Side-chain changes in a minibinder against a bacterial PIN domain protein

The chemical problem at this site was to cover aromatic and aliphatic side chains while accommodating the acidic and basic residues scattered among them. The target was a bacterial PIN domain-containing protein, and the binder was a 90-residue design that met it with three helices and a loop. All structures and binding outcomes here came from computation, not experiment.

Target sequence: MHNETEHRVYIETTIPSFYYTLRKDLESRAMQSWTRKWWAQYADQFTLVSSLTVIEELRDGRGEKTQARIDLVENLEMLSISPRIRHITQTYIDKLIMPQDPFGDALHLAIASFHNVDALLTWNYKHIANLNKIYRIRQINQELGLPTPELATPLNYLGVDD

Starting binder: MSEEEKAEQEEDLPDLLKFLGGKPPTAGDVIGFITQAFIDRAAKILAELEETGDLEKARRKMEKAYEQFLKTMRELYEIYLEVKKDEAAQ

Co-folded model of the target and the binder:
């Protein structure tokens, strides 16, 4: 009966990217360490979902880890991308809360919001998991009749007791 | 850094850099992740306190939030030491 009342987490591109980074600098090693800790601790407690736009973004990579990143997420449930979701994406762009790329950050937020996932997990704290934007994002989603998932980095989860 | 290691880091850049504008993550980004996680948790604890009035529960949660913040900062420092050890060995 595992996952019947699941907490659904949308895995955005930066998560598999940092899970399998080859970079040796401090920042990348730290993010890899925290990504792998999150995965080890939480991935089997939640229902992980993603989308084909994440797969396509990973395929833009040129490194030997590209396939490993894809392998990490390719068997997850893939949330559909519909004309309604593309309309929501364009609304985020038109309201200036997301960058003007209809295939990027705004699309991830639209997919996660429309499908009513419980959380969107990302390292993109500048445009998606941004505490200074969350109020506007919620307001816009409310105007669109949409829920807003929790917008979180792995660090928002690590060390949290309930 | 070997030519293979340099090539590997260069090949990672497009995957890692979309939200960073074509640059690797910086120390400021990492401090941003850490501080934003703490601020978000503290704000949720204070919102819960306002709704329930349960001072002791809020105090315990804040203590755990401080502990996690310090643990995360310590983890970053330990990784810094590992990087410096690796650089000294080259």

Each mutant was compared with its parent, the best design up to that point. Changes always refer to the binder.

1. F19L, in helix 1, had a neutral predicted effect on binding. Phe19 had rested against target Thr14, Phe18, Trp123 and Asn124, whereas leucine reached only Thr13 and Thr14. Binder Leu20 picked up the contact with target Phe18, perhaps offsetting the loss of the ring. The starting design remained the parent.

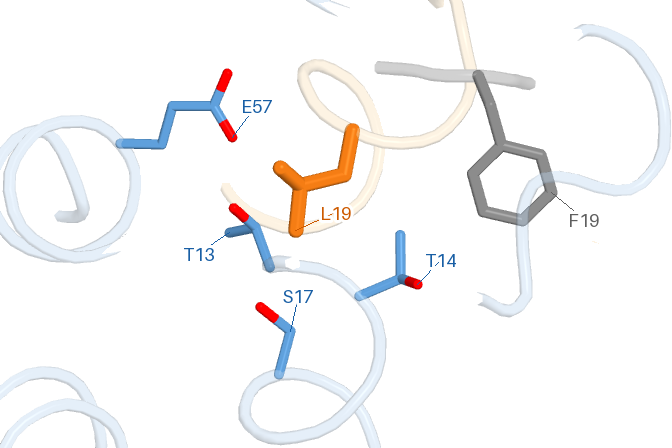
F19L near target Thr13, Thr14, Ser17 and Glu57, with the old binder laid onto the new pose, the old side chain gray, the new one orange and target residues blue. Only one of the repeated predictions is pictured each time, with dashes for its possible hydrogen bonds; the text follows the consensus of the predictions, so the two can differ.

2. In terms of predicted binding, D40F in helix 2 was neither a gain nor a loss. Asp40 had touched target Leu131 and hydrogen-bonded to Asn156, but sat near the similarly charged Glu150. Phenylalanine lay against all of them, so relief from repulsion may have balanced the lost hydrogen bond. Asp40 stayed.

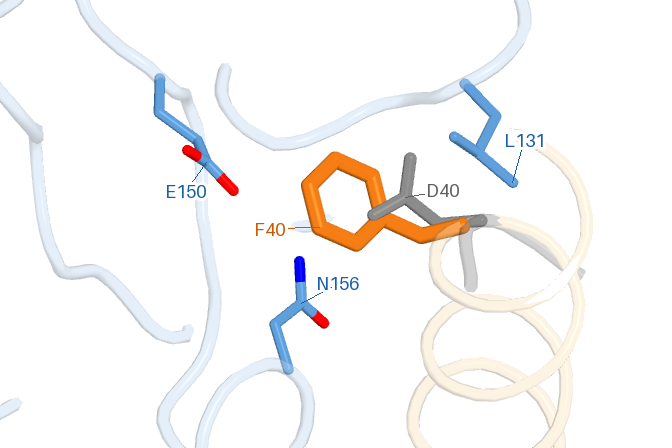
D40F with target Leu131, Glu150 and Asn156.

3. With P25M, in the loop after helix 1, the mutant likely ranked alongside the parent as a binder. Pro25 had nestled against target Phe18, Glu27 and Met31. Methionine gave up Phe18 but kept the others, and its flexible nonpolar chain was apparently an adequate substitute. The change was not adopted.

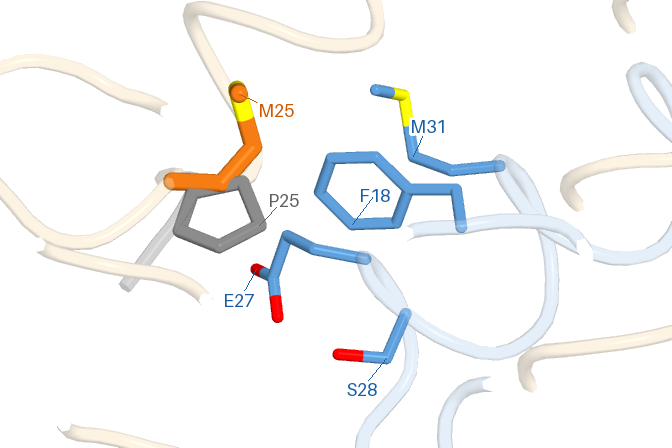
P25M with target Phe18, Glu27, Ser28 and Met31.

4. The T72R mutant, changed in helix 3, was predicted to bind more strongly than the parent. Thr72 had contacted target Trp34 and Leu155, while arginine kept Trp34 and reached Leu158 instead. Its long chain and flat guanidinium group suit an aromatic neighbor, which may have outweighed the positive charge of nearby target Lys37. This mutant became the parent.

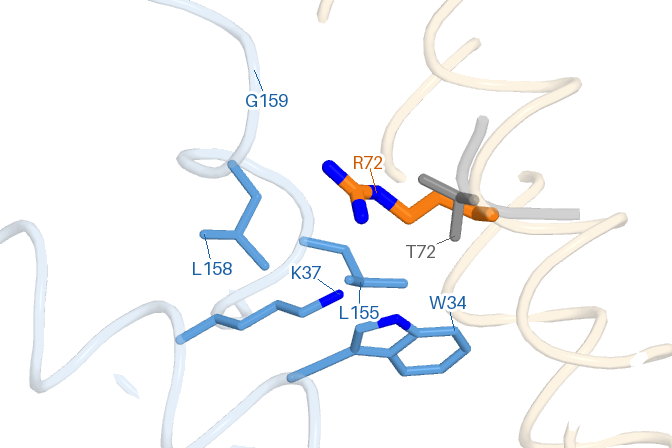
T72R with target Trp34, Lys37, Leu155, Leu158 and Gly159.

5. F19L, now alongside Arg72, had an unfavorable predicted effect. In this parent Phe19 had spanned target Thr14, Phe18, Met31 and Trp123, but leucine touched only Thr13. Binder Leu20 again moved onto Phe18, this time giving up target Asn124 and Lys126. The cost of losing the ring seemed to depend on the surrounding contacts, and Phe19 was retained.

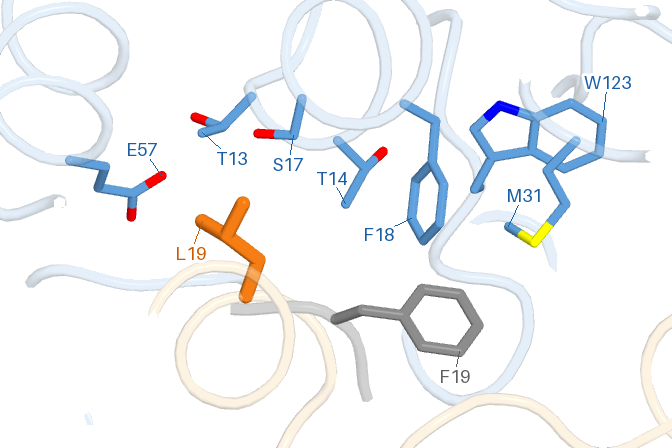
F19L with target Thr13, Thr14, Phe18, Met31 and Trp123.

6. For predicted binding, L76F in helix 3 was a step backward. Leu76 had leaned on target Leu26, and phenylalanine extended this to Glu27 and Ala30. However, helix 1 lost contacts, including binder Phe19 with target Met31, so the bulkier ring may have disturbed the seating of the binder. Leu76 stayed.

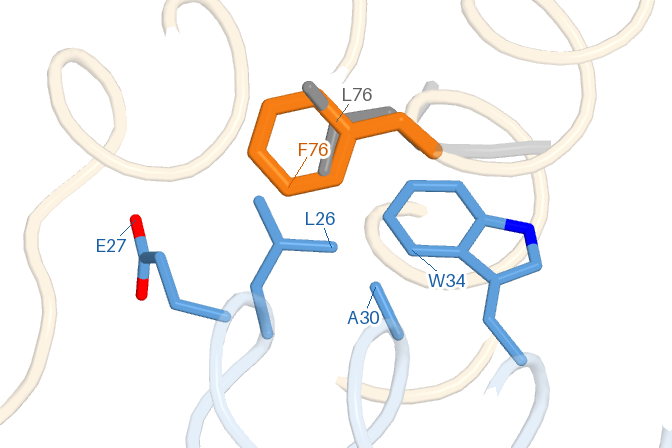
L76F with target Leu26, Glu27, Ala30 and Trp34.

7. With I79T, also in helix 3, the mutant likely ranked far below the parent as a binder. Ile79 had covered target Leu26, Arg29 and Ala30, but threonine reached only Leu26. Both residues are beta-branched, so the lost carbon bulk and added hydroxyl were the probable trouble on this largely nonpolar patch. The change was dropped.

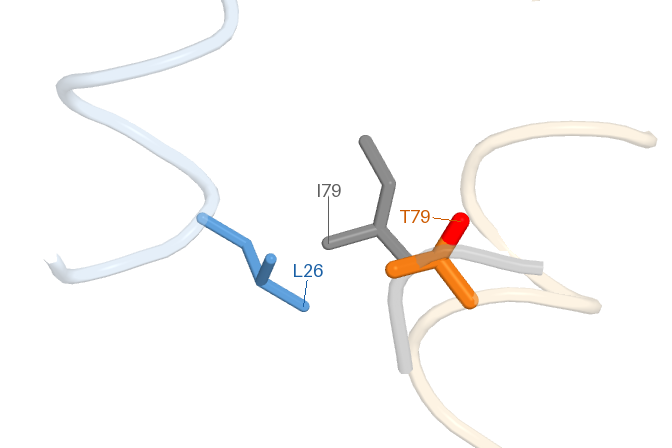
I79T beside target Leu26, with the old binder laid onto the new pose.

8. The D86N mutant, changed near the end of helix 3, was predicted to bind much more weakly than the parent. Asp86 had formed a salt bridge with target Arg29, whereas asparagine found no lasting partner. Because the two side chains are nearly the same size, the result pointed to the negative charge as the valuable feature. Asp86 was kept.

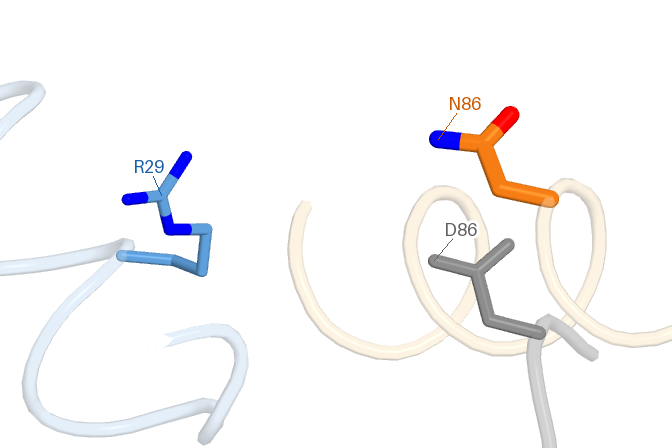
D86N with target Arg29.

9. D29L, in helix 2, had a strongly unfavorable predicted effect. Binder Asp29 had hydrogen-bonded to target Tyr125 and formed a salt bridge with Lys126. Leucine still touched the tyrosine but could make neither polar interaction, and nonpolar contact was apparently a poor replacement. The parent stood.

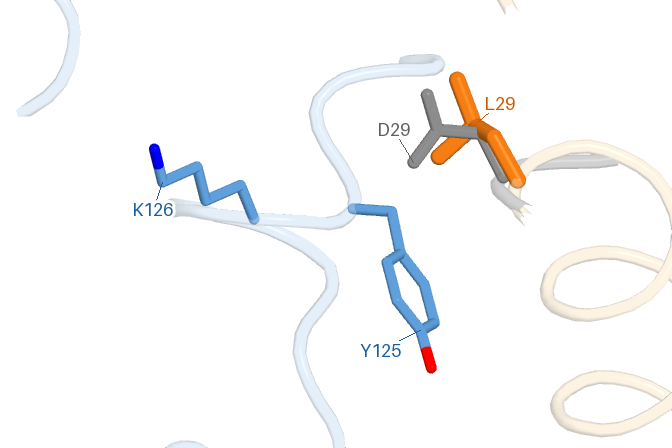
D29L with target Tyr125 and Lys126.

10. In terms of predicted binding, P25A in the loop was a step down from the parent. Alanine retained target Glu27 but lost both Phe18 and Met31. Since methionine had kept Met31 and been tolerated in the earlier parent, reach probably mattered more here than proline's rigidity. Pro25 stayed.

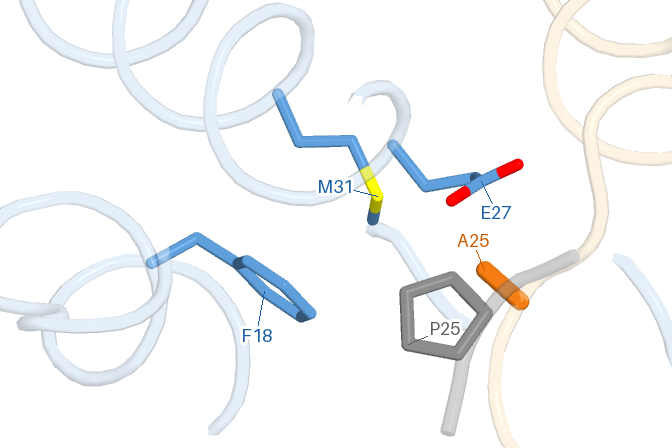
P25A with target Phe18, Glu27 and Met31.

11. With L20I, in helix 1, the mutant likely ranked below the parent as a binder. Leu20 had lain against target Asn124 and Lys126, while isoleucine touched Phe18 instead. Branching closer to the backbone may have fitted less well, although the contact swap alone did not explain the decline. Leu20 was retained.

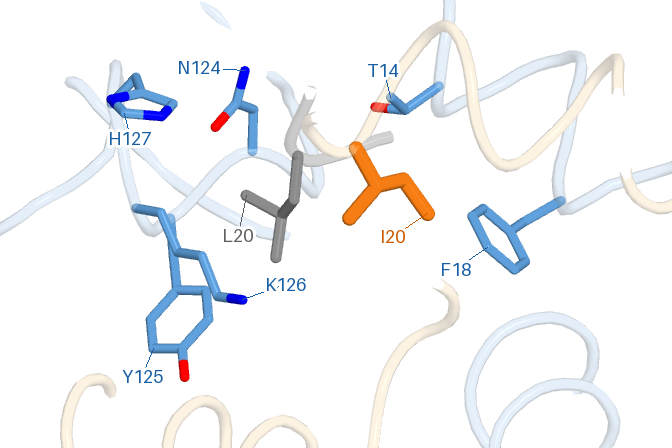
L20I with target Phe18, Asn124, Tyr125 and Lys126.

12. The P14A mutant, changed in helix 1, was predicted to bind more strongly than the parent. Neither residue made a persistent target contact, so the effect was presumably indirect: alanine restores the backbone NH that proline lacks and favors a regular helix. Binder Glu11 gained contact with target Arg62 and binder Leu13 with Arg23, although binder Asp15 lost its salt bridge to Arg69. This mutant became the parent, carrying both Ala14 and Arg72.

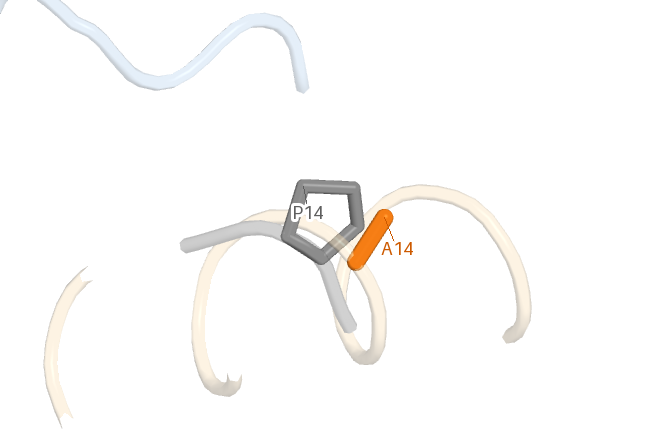
P14A, with no target residue close enough to be drawn.

13. K64R, in helix 3, had a neutral predicted effect. Lys64 had only grazed the target's acidic tail, from Gly159 to Asp162, and arginine did much the same. Exchanging one positive group for another at such a loose contact offered little obvious advantage, and Lys64 stayed.

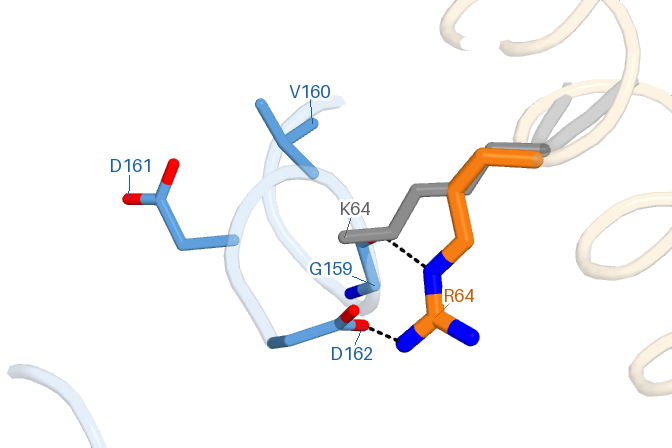
K64R with target Gly159, Val160, Asp161 and Asp162.

14. For predicted binding, L16Y in helix 1 was a setback. Leu16 had sat against target Ser17 and Phe18. Tyrosine kept both, reached Arg69 and hydrogen-bonded to Thr21, but binder Glu8, Gln9 and Glu11 lost contacts with target Glu64, Arg23 and Gly63, respectively. The large ring may have displaced that end of the helix. The change was dropped.

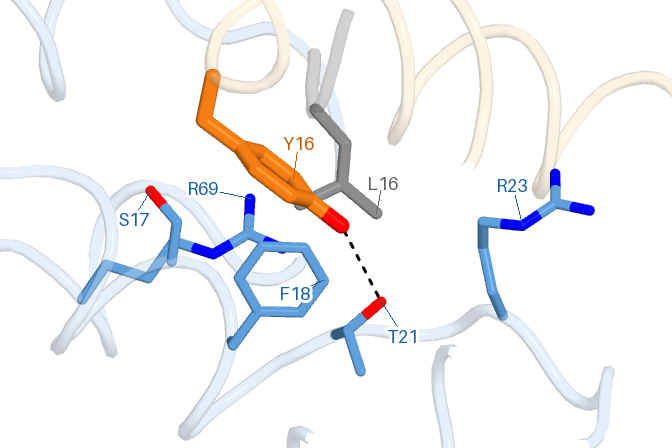
L16Y with target Ser17, Phe18, Thr21, Arg23 and Arg69.

15. With L16Q, the mutant likely ranked level with the parent as a binder. Glutamine preserved leucine's contact with target Phe18 and hydrogen-bonded to the side chain and backbone of Ser17. Some of the same helix 1 contacts were lost as with tyrosine, but others formed, including a salt bridge from binder Lys18 to target Asp60. A slimmer polar residue thus seemed acceptable here, though Leu16 stayed.

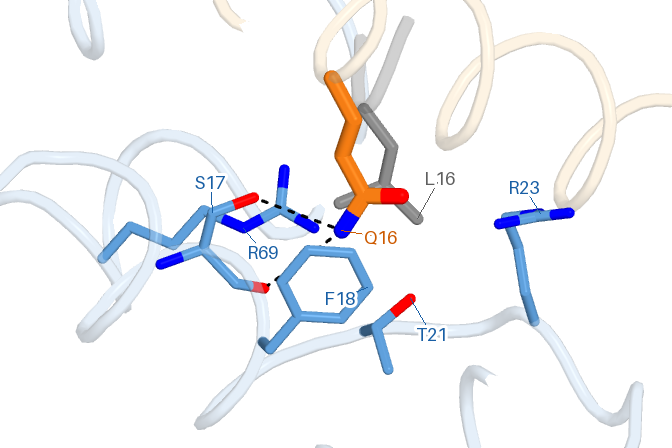
L16Q with target Ser17, Phe18, Thr21, Arg23 and Arg69.

The best design overall carried T72R and P14A. It was predicted to bind better than the starting design, and its interface was modelled with confidence.

Final binder: MSEEEKAEQEEDLADLLKFLGGKPPTAGDVIGFITQAFIDRAAKILAELEETGDLEKARRKMEKAYEQFLKRMRELYEIYLEVKKDEAAQ

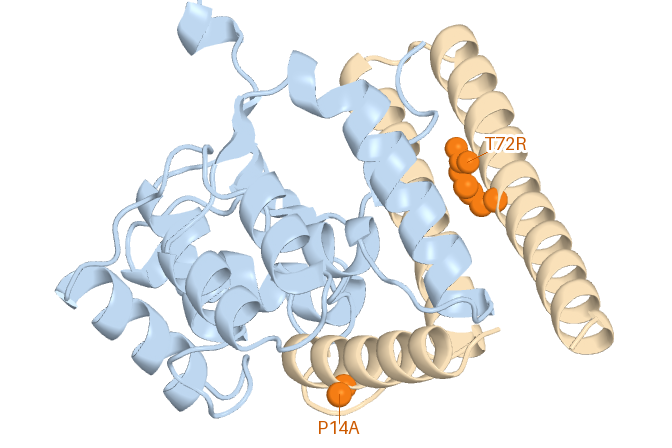
The final complex, with the target pale blue, the binder pale orange and the side chains changed from the start shown as orange spheres.

The predictions favored, most clearly, acidic residues facing the target's basic ones: binder Asp29 at target Tyr125 and Lys126, and binder Asp86 at target Arg29. Equally important was a nonpolar side chain like Ile79 over target Leu26 and Ala30. They also favored arginine at binder position 72 beside target Trp34 and Leu158, and helix-friendly alanine at 14. Phenylalanine was the safer choice at 19, leucine was preferred at 20 and 76, and position 25 needed enough reach to meet target Met31. Binder Phe33, against target Met31, Trp123 and Tyr125, also sat in the modelled interface but was never varied.

Positions 40 and 64 tolerated the substitutions tried. The changes to avoid were neutralizing Asp29 or Asp86, making position 79 smaller and polar, trimming 25 to alanine, and adding aromatic rings at 16 or 76, where extra local contact came with weaker predicted binding.